Q: The target is an IS200/IS605 family transposase from Luteolibacter.

Target sequence: MPSTHLALHIHVVFSTKDRQPLIHANWRDRLHAYLGGVAKQLEVVPEAIGGVADHVHLLLGIPATVALAPVVRGIKAVSSRWVHEEIGLTKFSWQEGYGAVSVSLPTADG

Starting nanobody, numbered sequentially: QVQLVESGGGLVQVGGSLRLSCVVSGSVIYLLIMGWYRQAPGKRREMVADIDIIGFASYAGSVKGRFTISRDNAKKTSYLQMNNVKPEDTGVYYCRLDSDDTYWGQGTQVTVSS

Co-folded model of the target and the binder:
């Protein structure tokens, strides 16, 4: 039977609460690696992850049948816990909400 | 309807071992954080251990080095391996799931006897 494979590429951005510069350089790469691992467990593809002290941006490959909002909420919830428990920064929190823009990748189609 | 069912509780001798299991049934979108809490008579329910979806575990200080939490995502199950148990480990152990909401099991009794 033929099957249809659809992939969406979404650029997601979210910030620390009140844009406080809490994501310090000495653990920022650990946070980005953690976000990628969580994305994989939520069945999306972390194509690129980056950020600075007060926000992260993720390029996610998302199956068309996967809802974006629960994925972003899950990533934010578990990463907040991770920062509290593994980094020890108990005042850390994300700002509510996120930005998302779909993108087209001419050679990224699977 | 989401249900969490604990098993493996019972009587264990001081210094012994016991393994608790919690199976999640029903429709949840993601098993973000699975955990174990306990409550002794007359005391507040306290966190024992939890583990996130990629395997990072956290423990209460009183159980570090003695208890190990793990999870099997395919079976929607978490486990609490309790080693070198002490009298203060006696209580009702509750499974917790953080997903779209927070869910609790009914509890399983663990009694440590000398």
């Amino acid at each position: 039977m033929p099957s249809t494979h659809l992939a969406l590429h979404i650029h997601v951005v979210f910030s620390t609460k009140d844009r406080q510069p809490l994501i310090h350089a000495n653990w920022r790469d650990r946070l980005h690696a953690y976000l990628g691992g969580v994305a994989k467990q939520l069945e999306v593809v972390p194509e690129a992850i980056g950020g600075v002290a007060d926000h992260v941006h993720l390029l996610l490959g998302i199956p068309a049948t996967v809802a974006l909002a629960p994925v972003v909420r899950g990533i934010k919830a578990v990463s907040s816990r991770w920062v509290h428990e593994e980094i020890g920064l108990t005042k850390f929190s994300w700002q509510e909400g996120y930005g998302a823009v779909s993108v087209s990748l001419p050679t990224a189609d699977g | 309807q989401v249900q969490l069912v604990e098993s493996g509780g019972g009587l264990v001798q001081v210094g012994g071992s016991l393994r608790l299991s919690c199976v999640v049934s029903g429709s949840v979108i993601y098993l973000l954080i699975m955990g174990w809490y306990r409550q002794a008579p007359g005391k507040r329910r306290e966190m024992v251990a939890d583990i996130d979806i990629i395997g990072f575990a956290s423990y209460a200080g009183s159980v570090k080095g003695r208890f190990t939490i793990s999870r099997d995502n395919a079976k929607k199950t978490s486990y609490l391996q309790m080693n070198n148990v002490k009298p203060e480990d006696t209580g009702v152990y509750y499974c917790r799931l953080d997903s779209d909401d927070t869910y609790w099991g009914q509890g399983t009794q663990v009694t440590v006897s000398s």

A: All structures and binding effects here are model predictions, so experiments might show something different.

Q: Does I53V+S58R impair binding to the target?

A: Yes, predicted binding is impaired. In CDR2, the smaller V53 still rests against the target's Q41. R58 turns serine's hydrogen bond with target E85 into a salt bridge, but brings positive charge near target R81, which loses its salt bridge to binder D52. That loss may outweigh the gain. The starting design remains the parent sequence.

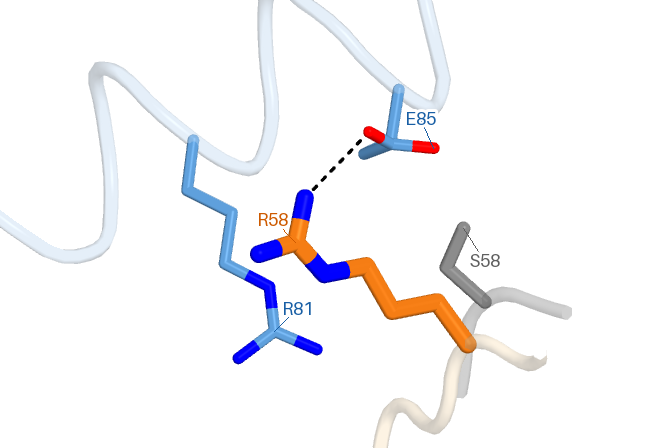
S58R beside target R81 and E85, with the old side chain gray, the new one orange and target residues blue. The close-ups each come from a single predicted structure, whose polar contacts are dashed; the text counts only contacts that most of the models share.

Q: Is I51N+I53Q bad news for binding?

A: Yes, very bad news, as modelled. In the parent, I51 only grazes target R81, while I53 lies against target Q41. Making both hydrophobic CDR2 residues polar may unsettle the loop, but no reliable pose emerges to check this.

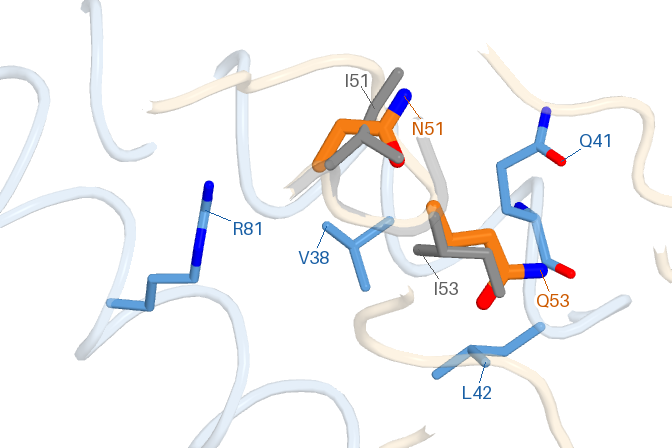
I51N+I53Q laid onto the parent's pose, near target V38, Q41, L42 and R81.

Q: With I29R+S58R, would the complex be more or less stable?

A: More stable, by prediction, and this becomes the parent sequence. In CDR1, position 29 gives up packing on target P70 and merely brushes T65 and V66. R58 again forms a salt bridge with target E85, and this time binder D52 keeps its bridge to R81. That may explain the difference, though neither mutation is tested alone.

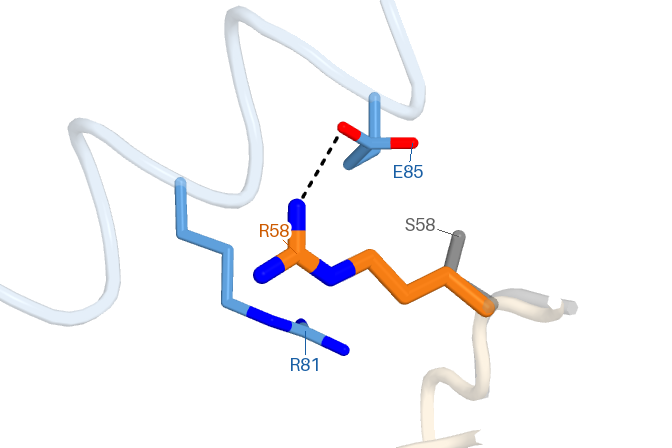
S58R with target R81 and E85.

Q: Does Y30H+T102D impair binding?

A: Yes, predicted binding falls sharply, so the parent stays. H30 still packs against target L42 but lacks tyrosine's hydrogen bond to that backbone, and binder L32 loses contact with target V78. Position 102, in CDR3, has no lasting target contact either way, so its share is unclear.

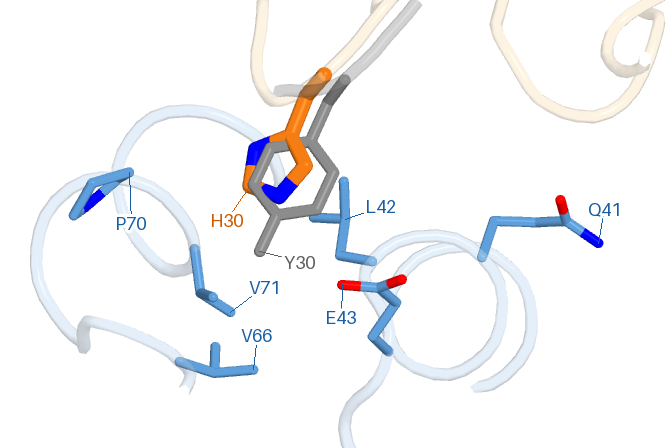
Y30H near target Q41, L42, E43 and P70.

Q: Is D50Y+F56N bad news?

A: Yes, the prediction is far worse. Y50 lies against target R81 and E85 but cannot replace aspartate's salt bridge to R81. The small, polar N56 hardly reaches target Y34, W82 and E86, where phenylalanine packs. Binder D52 also loses its bridge to R81, and a new one from binder D98 apparently cannot compensate.

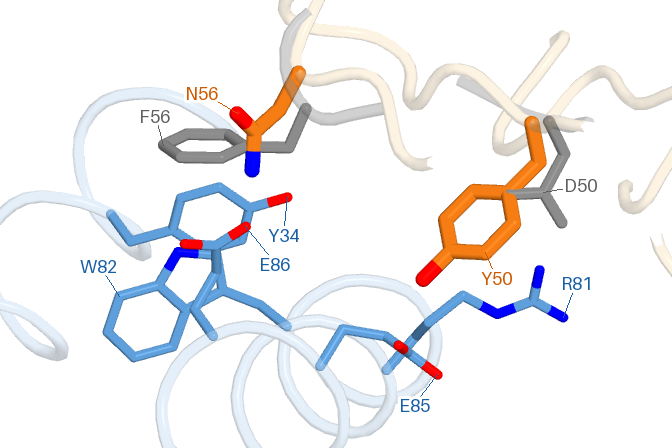
D50Y+F56N with target Y34, R81, W82, E85 and E86.

Q: Would R29S+I33P make the complex more or less stable?

A: Much less stable, as computed, with no trustworthy pose. The parent's R29 has only glancing contacts, whereas I33 packs against target V78 and R81. Proline could remove that packing and distort the end of CDR1, making it the likelier culprit.

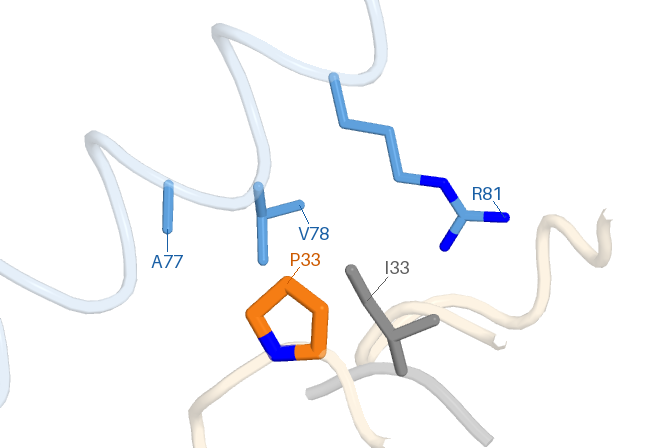
I33P near target A77, V78 and R81.

Q: Does Y30I+D50Q impair binding?

A: Yes, severely in the prediction, which settles on no dependable pose. Isoleucine lacks the hydroxyl that lets Y30 hydrogen-bond to target L42's backbone, and neutral glutamine cannot keep D50's salt bridge to target R81. Either loss could matter.

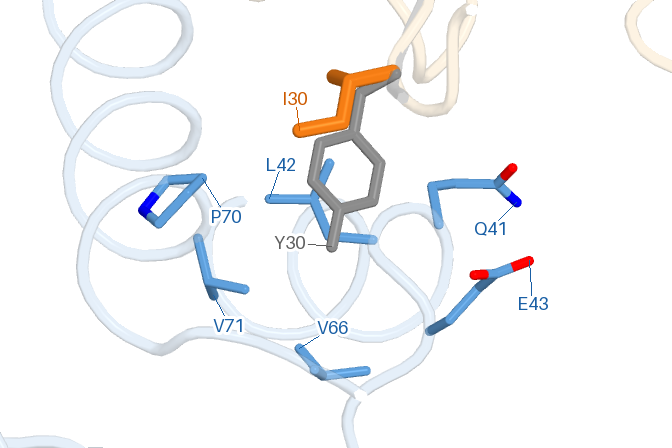
Y30I laid onto the parent's pose, near target Q41, L42, E43 and P70.

Q: Is I54L+F56L bad news?

A: No, it is predicted to be good news, and becomes the parent sequence. L54 covers the same helical patch as isoleucine: target Y34, G37, V38 and Q41. L56 gives up Y34 but keeps W82, E86 and the backbone hydrogen bond to R81. Binder D50 gains a backbone hydrogen bond with R81, and D52 now packs on target V78, suggesting that the leucines let CDR2 settle more snugly.

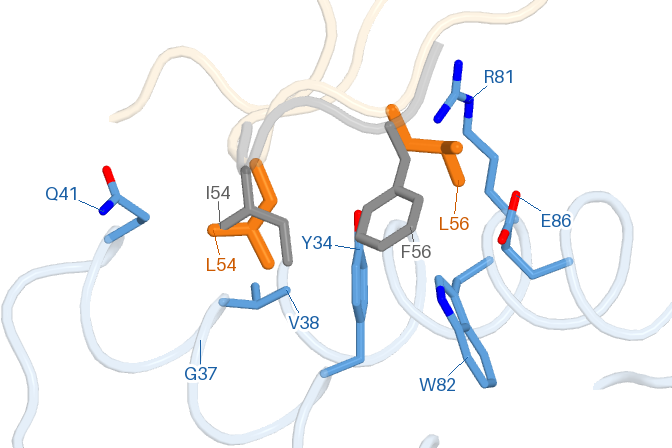
I54L+F56L with target Y34, V38, Q41, R81, W82 and E86.

Q: With L54A+R58S, is the complex more or less stable?

A: Far less stable in the model, so the parent stands. Alanine scarcely reaches target Y34, V38 and Q41, which leucine covers. S58 still touches target E85 but forms no salt bridge. Binder Y30 gains packing on target P70, seemingly too little to offset losing both hydrophobic bulk and a charge pair.

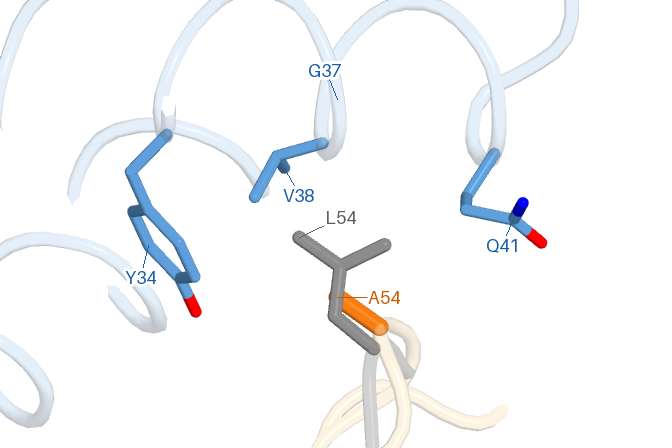
L54A with target Y34, G37, V38 and Q41.

Q: Does Y30Q+D52W impair binding?

A: Yes, predicted binding is much weaker and the pose uncertain. The parent's D52 hydrogen-bonds to target Y34, packs on V78 and pairs with R81. Tryptophan is uncharged and probably too large there, while Q30 removes the ring that rests on target L42.

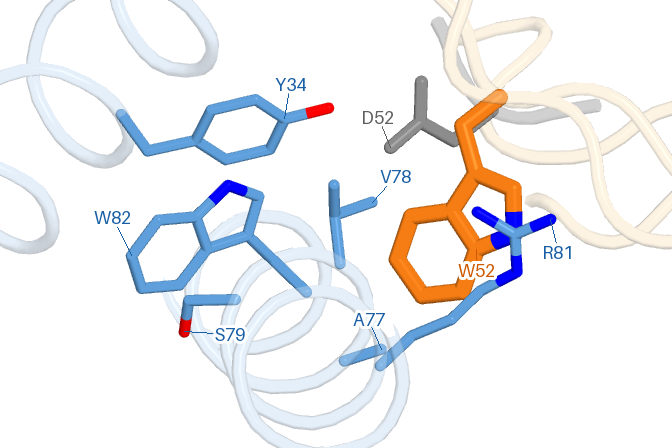
D52W laid onto the parent's pose, near target Y34, V78, R81 and W82.

Q: Is L32F+D50G bad news?

A: Yes, the modelled result is far worse, without a credible pose. The parent's L32 fits against target L42, G74 and V78, where a phenyl ring may be too bulky. Glycine at 50 also removes a carboxylate that pairs with target R81.

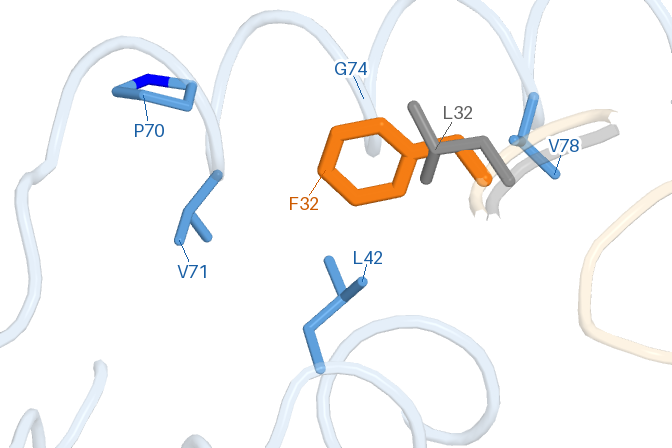
L32F near target L42, P70, G74 and V78.

Q: Would Y30H+L31P make the complex more or less stable?

A: More stable, the model predicts, and this is the new parent sequence. H30 keeps tyrosine's packing on target L42, adds packing on E43, and hydrogen-bonds to E43 and the Q41 backbone. Elsewhere, binder I53 reaches target V78, framework N73 hydrogen-bonds to target Q41, and CDR3's D100 pairs with target R73.

Position 31 makes no lasting target contact before or after, so proline may act by shaping CDR1. Since Y30H fares poorly alongside T102D in an earlier parent, its value appears to depend on context.

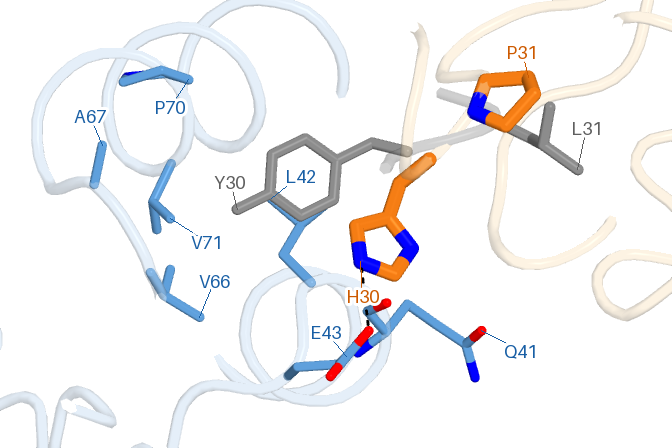
Y30H+L31P near target Q41, L42, E43 and P70.

Q: Does R29S+L56K impair binding?

A: Yes, predicted binding drops steeply. In this parent, R29 forms a salt bridge with target E43 and a hydrogen bond to the T65 backbone; serine makes neither. K56 gains a salt bridge with target E86 but loses leucine's packing on W82. Binder H30, I53 and D100 also lose contacts, so the new charge pair seems a poor exchange.

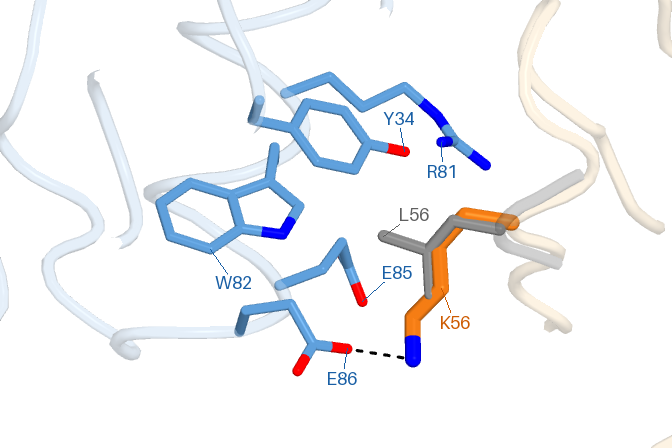
L56K with target Y34, R81, W82, E85 and E86.

Q: Is D50P+L56P bad news?

A: Yes, very bad news by prediction. P50 only skims target R81, losing the salt bridge and backbone hydrogen bond. P56 packs on target W82, E85 and E86 but also loses its backbone hydrogen bond to R81. Target Y34 swaps its hydrogen bond with binder D52 for one with G55, suggesting that the prolines reshape CDR2.

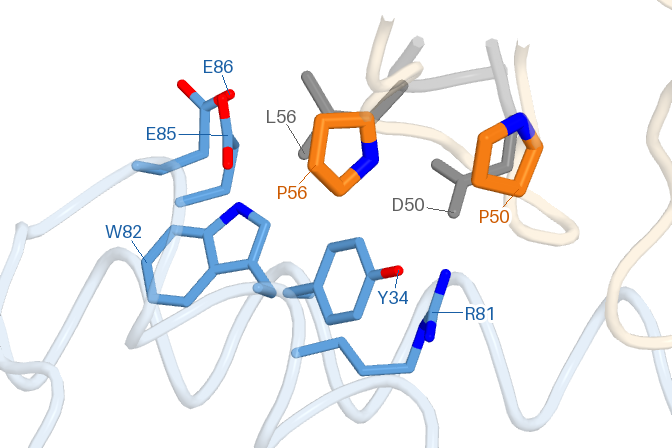
D50P+L56P with target Y34, R81, W82, E85 and E86.

Q: With R29K+D52Y, is the complex more or less stable?

A: Much less stable, as computed, and no convincing pose is found. Lysine keeps the charge that R29 offers target E43, though not arginine's shape. Tyrosine is the more drastic change, putting a bulky neutral ring where D52 links target Y34 and R81.

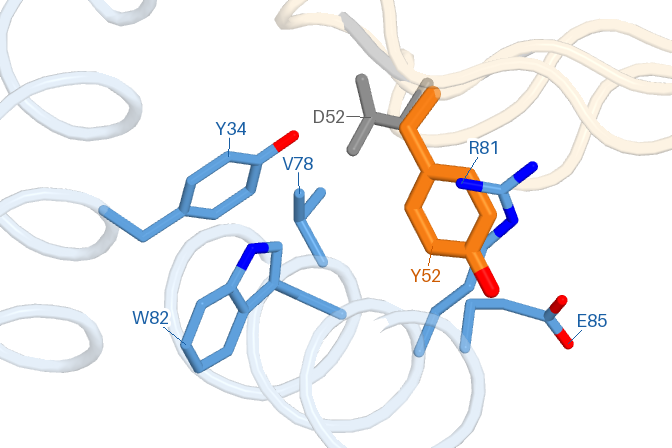
D52Y laid onto the parent's pose, near target Y34, V78, R81 and W82.

Q: Does D52Q+A57V impair binding?

A: Yes, heavily in the prediction, again without a reliable pose. Glutamine can hydrogen-bond but cannot form D52's salt bridge to target R81. A57 only grazes R81, though valine might crowd the loop. Together with the tryptophan and tyrosine candidates, this suggests that position 52 needs a compact acid.

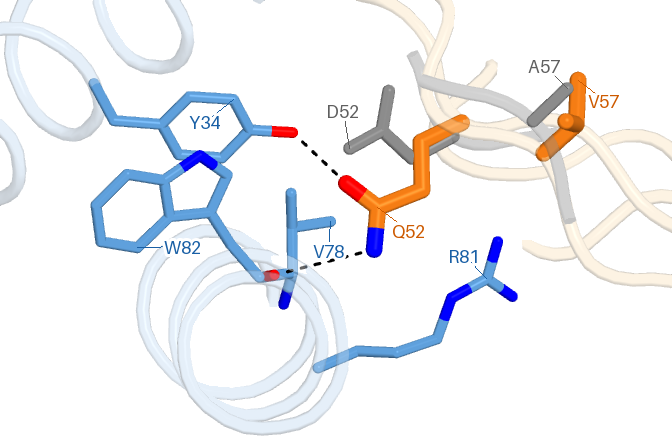
D52Q+A57V near target Y34, V78, R81 and W82.

Q: Is L32G+I33L bad news?

A: Yes, predicted binding is far weaker. L33 still packs on target R81, but G32 loses leucine's contacts with target G74 and V78. Binder H30 also loses its hold on target Q41 and E43, so L32 may help position the rest of CDR1.

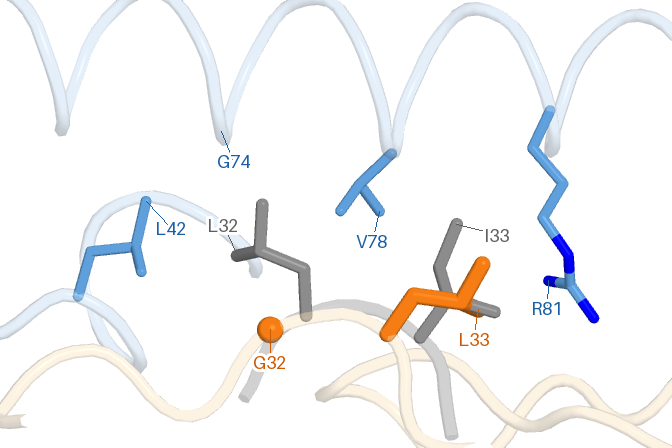
L32G+I33L with target L42, G74, V78 and R81.

Q: Which design comes out best?

A: The parent sequence carrying I29R+Y30H+L31P+I54L+F56L+S58R. Its predicted binding is far better than the starting design's, and its interface is modelled with confidence.

Final sequence: QVQLVESGGGLVQVGGSLRLSCVVSGSVRHPLIMGWYRQAPGKRREMVADIDILGLARYAGSVKGRFTISRDNAKKTSYLQMNNVKPEDTGVYYCRLDSDDTYWGQGTQVTVSS

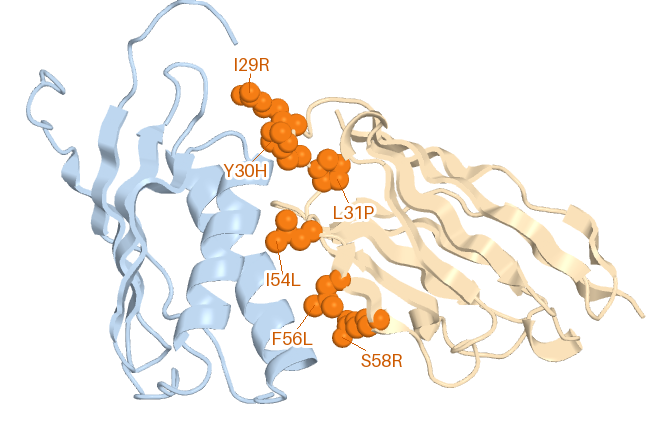
The final complex, with the target pale blue, the binder pale orange and side chains that differ from the start as orange spheres.

Q: What does this target want from a binder?

A: The predictions favor CDR1 and CDR2 carrying a mostly helical face of the target, although paired mutations leave individual contributions uncertain. Target R81 is central, met by binder D50 and D52, with D52 also hydrogen-bonding to target Y34.

Around these acids, they favor medium-sized hydrophobic side chains: binder L32 against target G74 and V78, I33 against R81, I53 against Q41 and V78, L54 over Y34 and V38, and L56 against W82. At the edges, binder R29 and H30, next to P31, engage target E43, and R58 pairs with target E85.

The predictions argue against removing either acid, placing large rings at binder 32 or 52, shrinking 32 or 54, making 56 polar, or putting proline at 33, 50 or 56.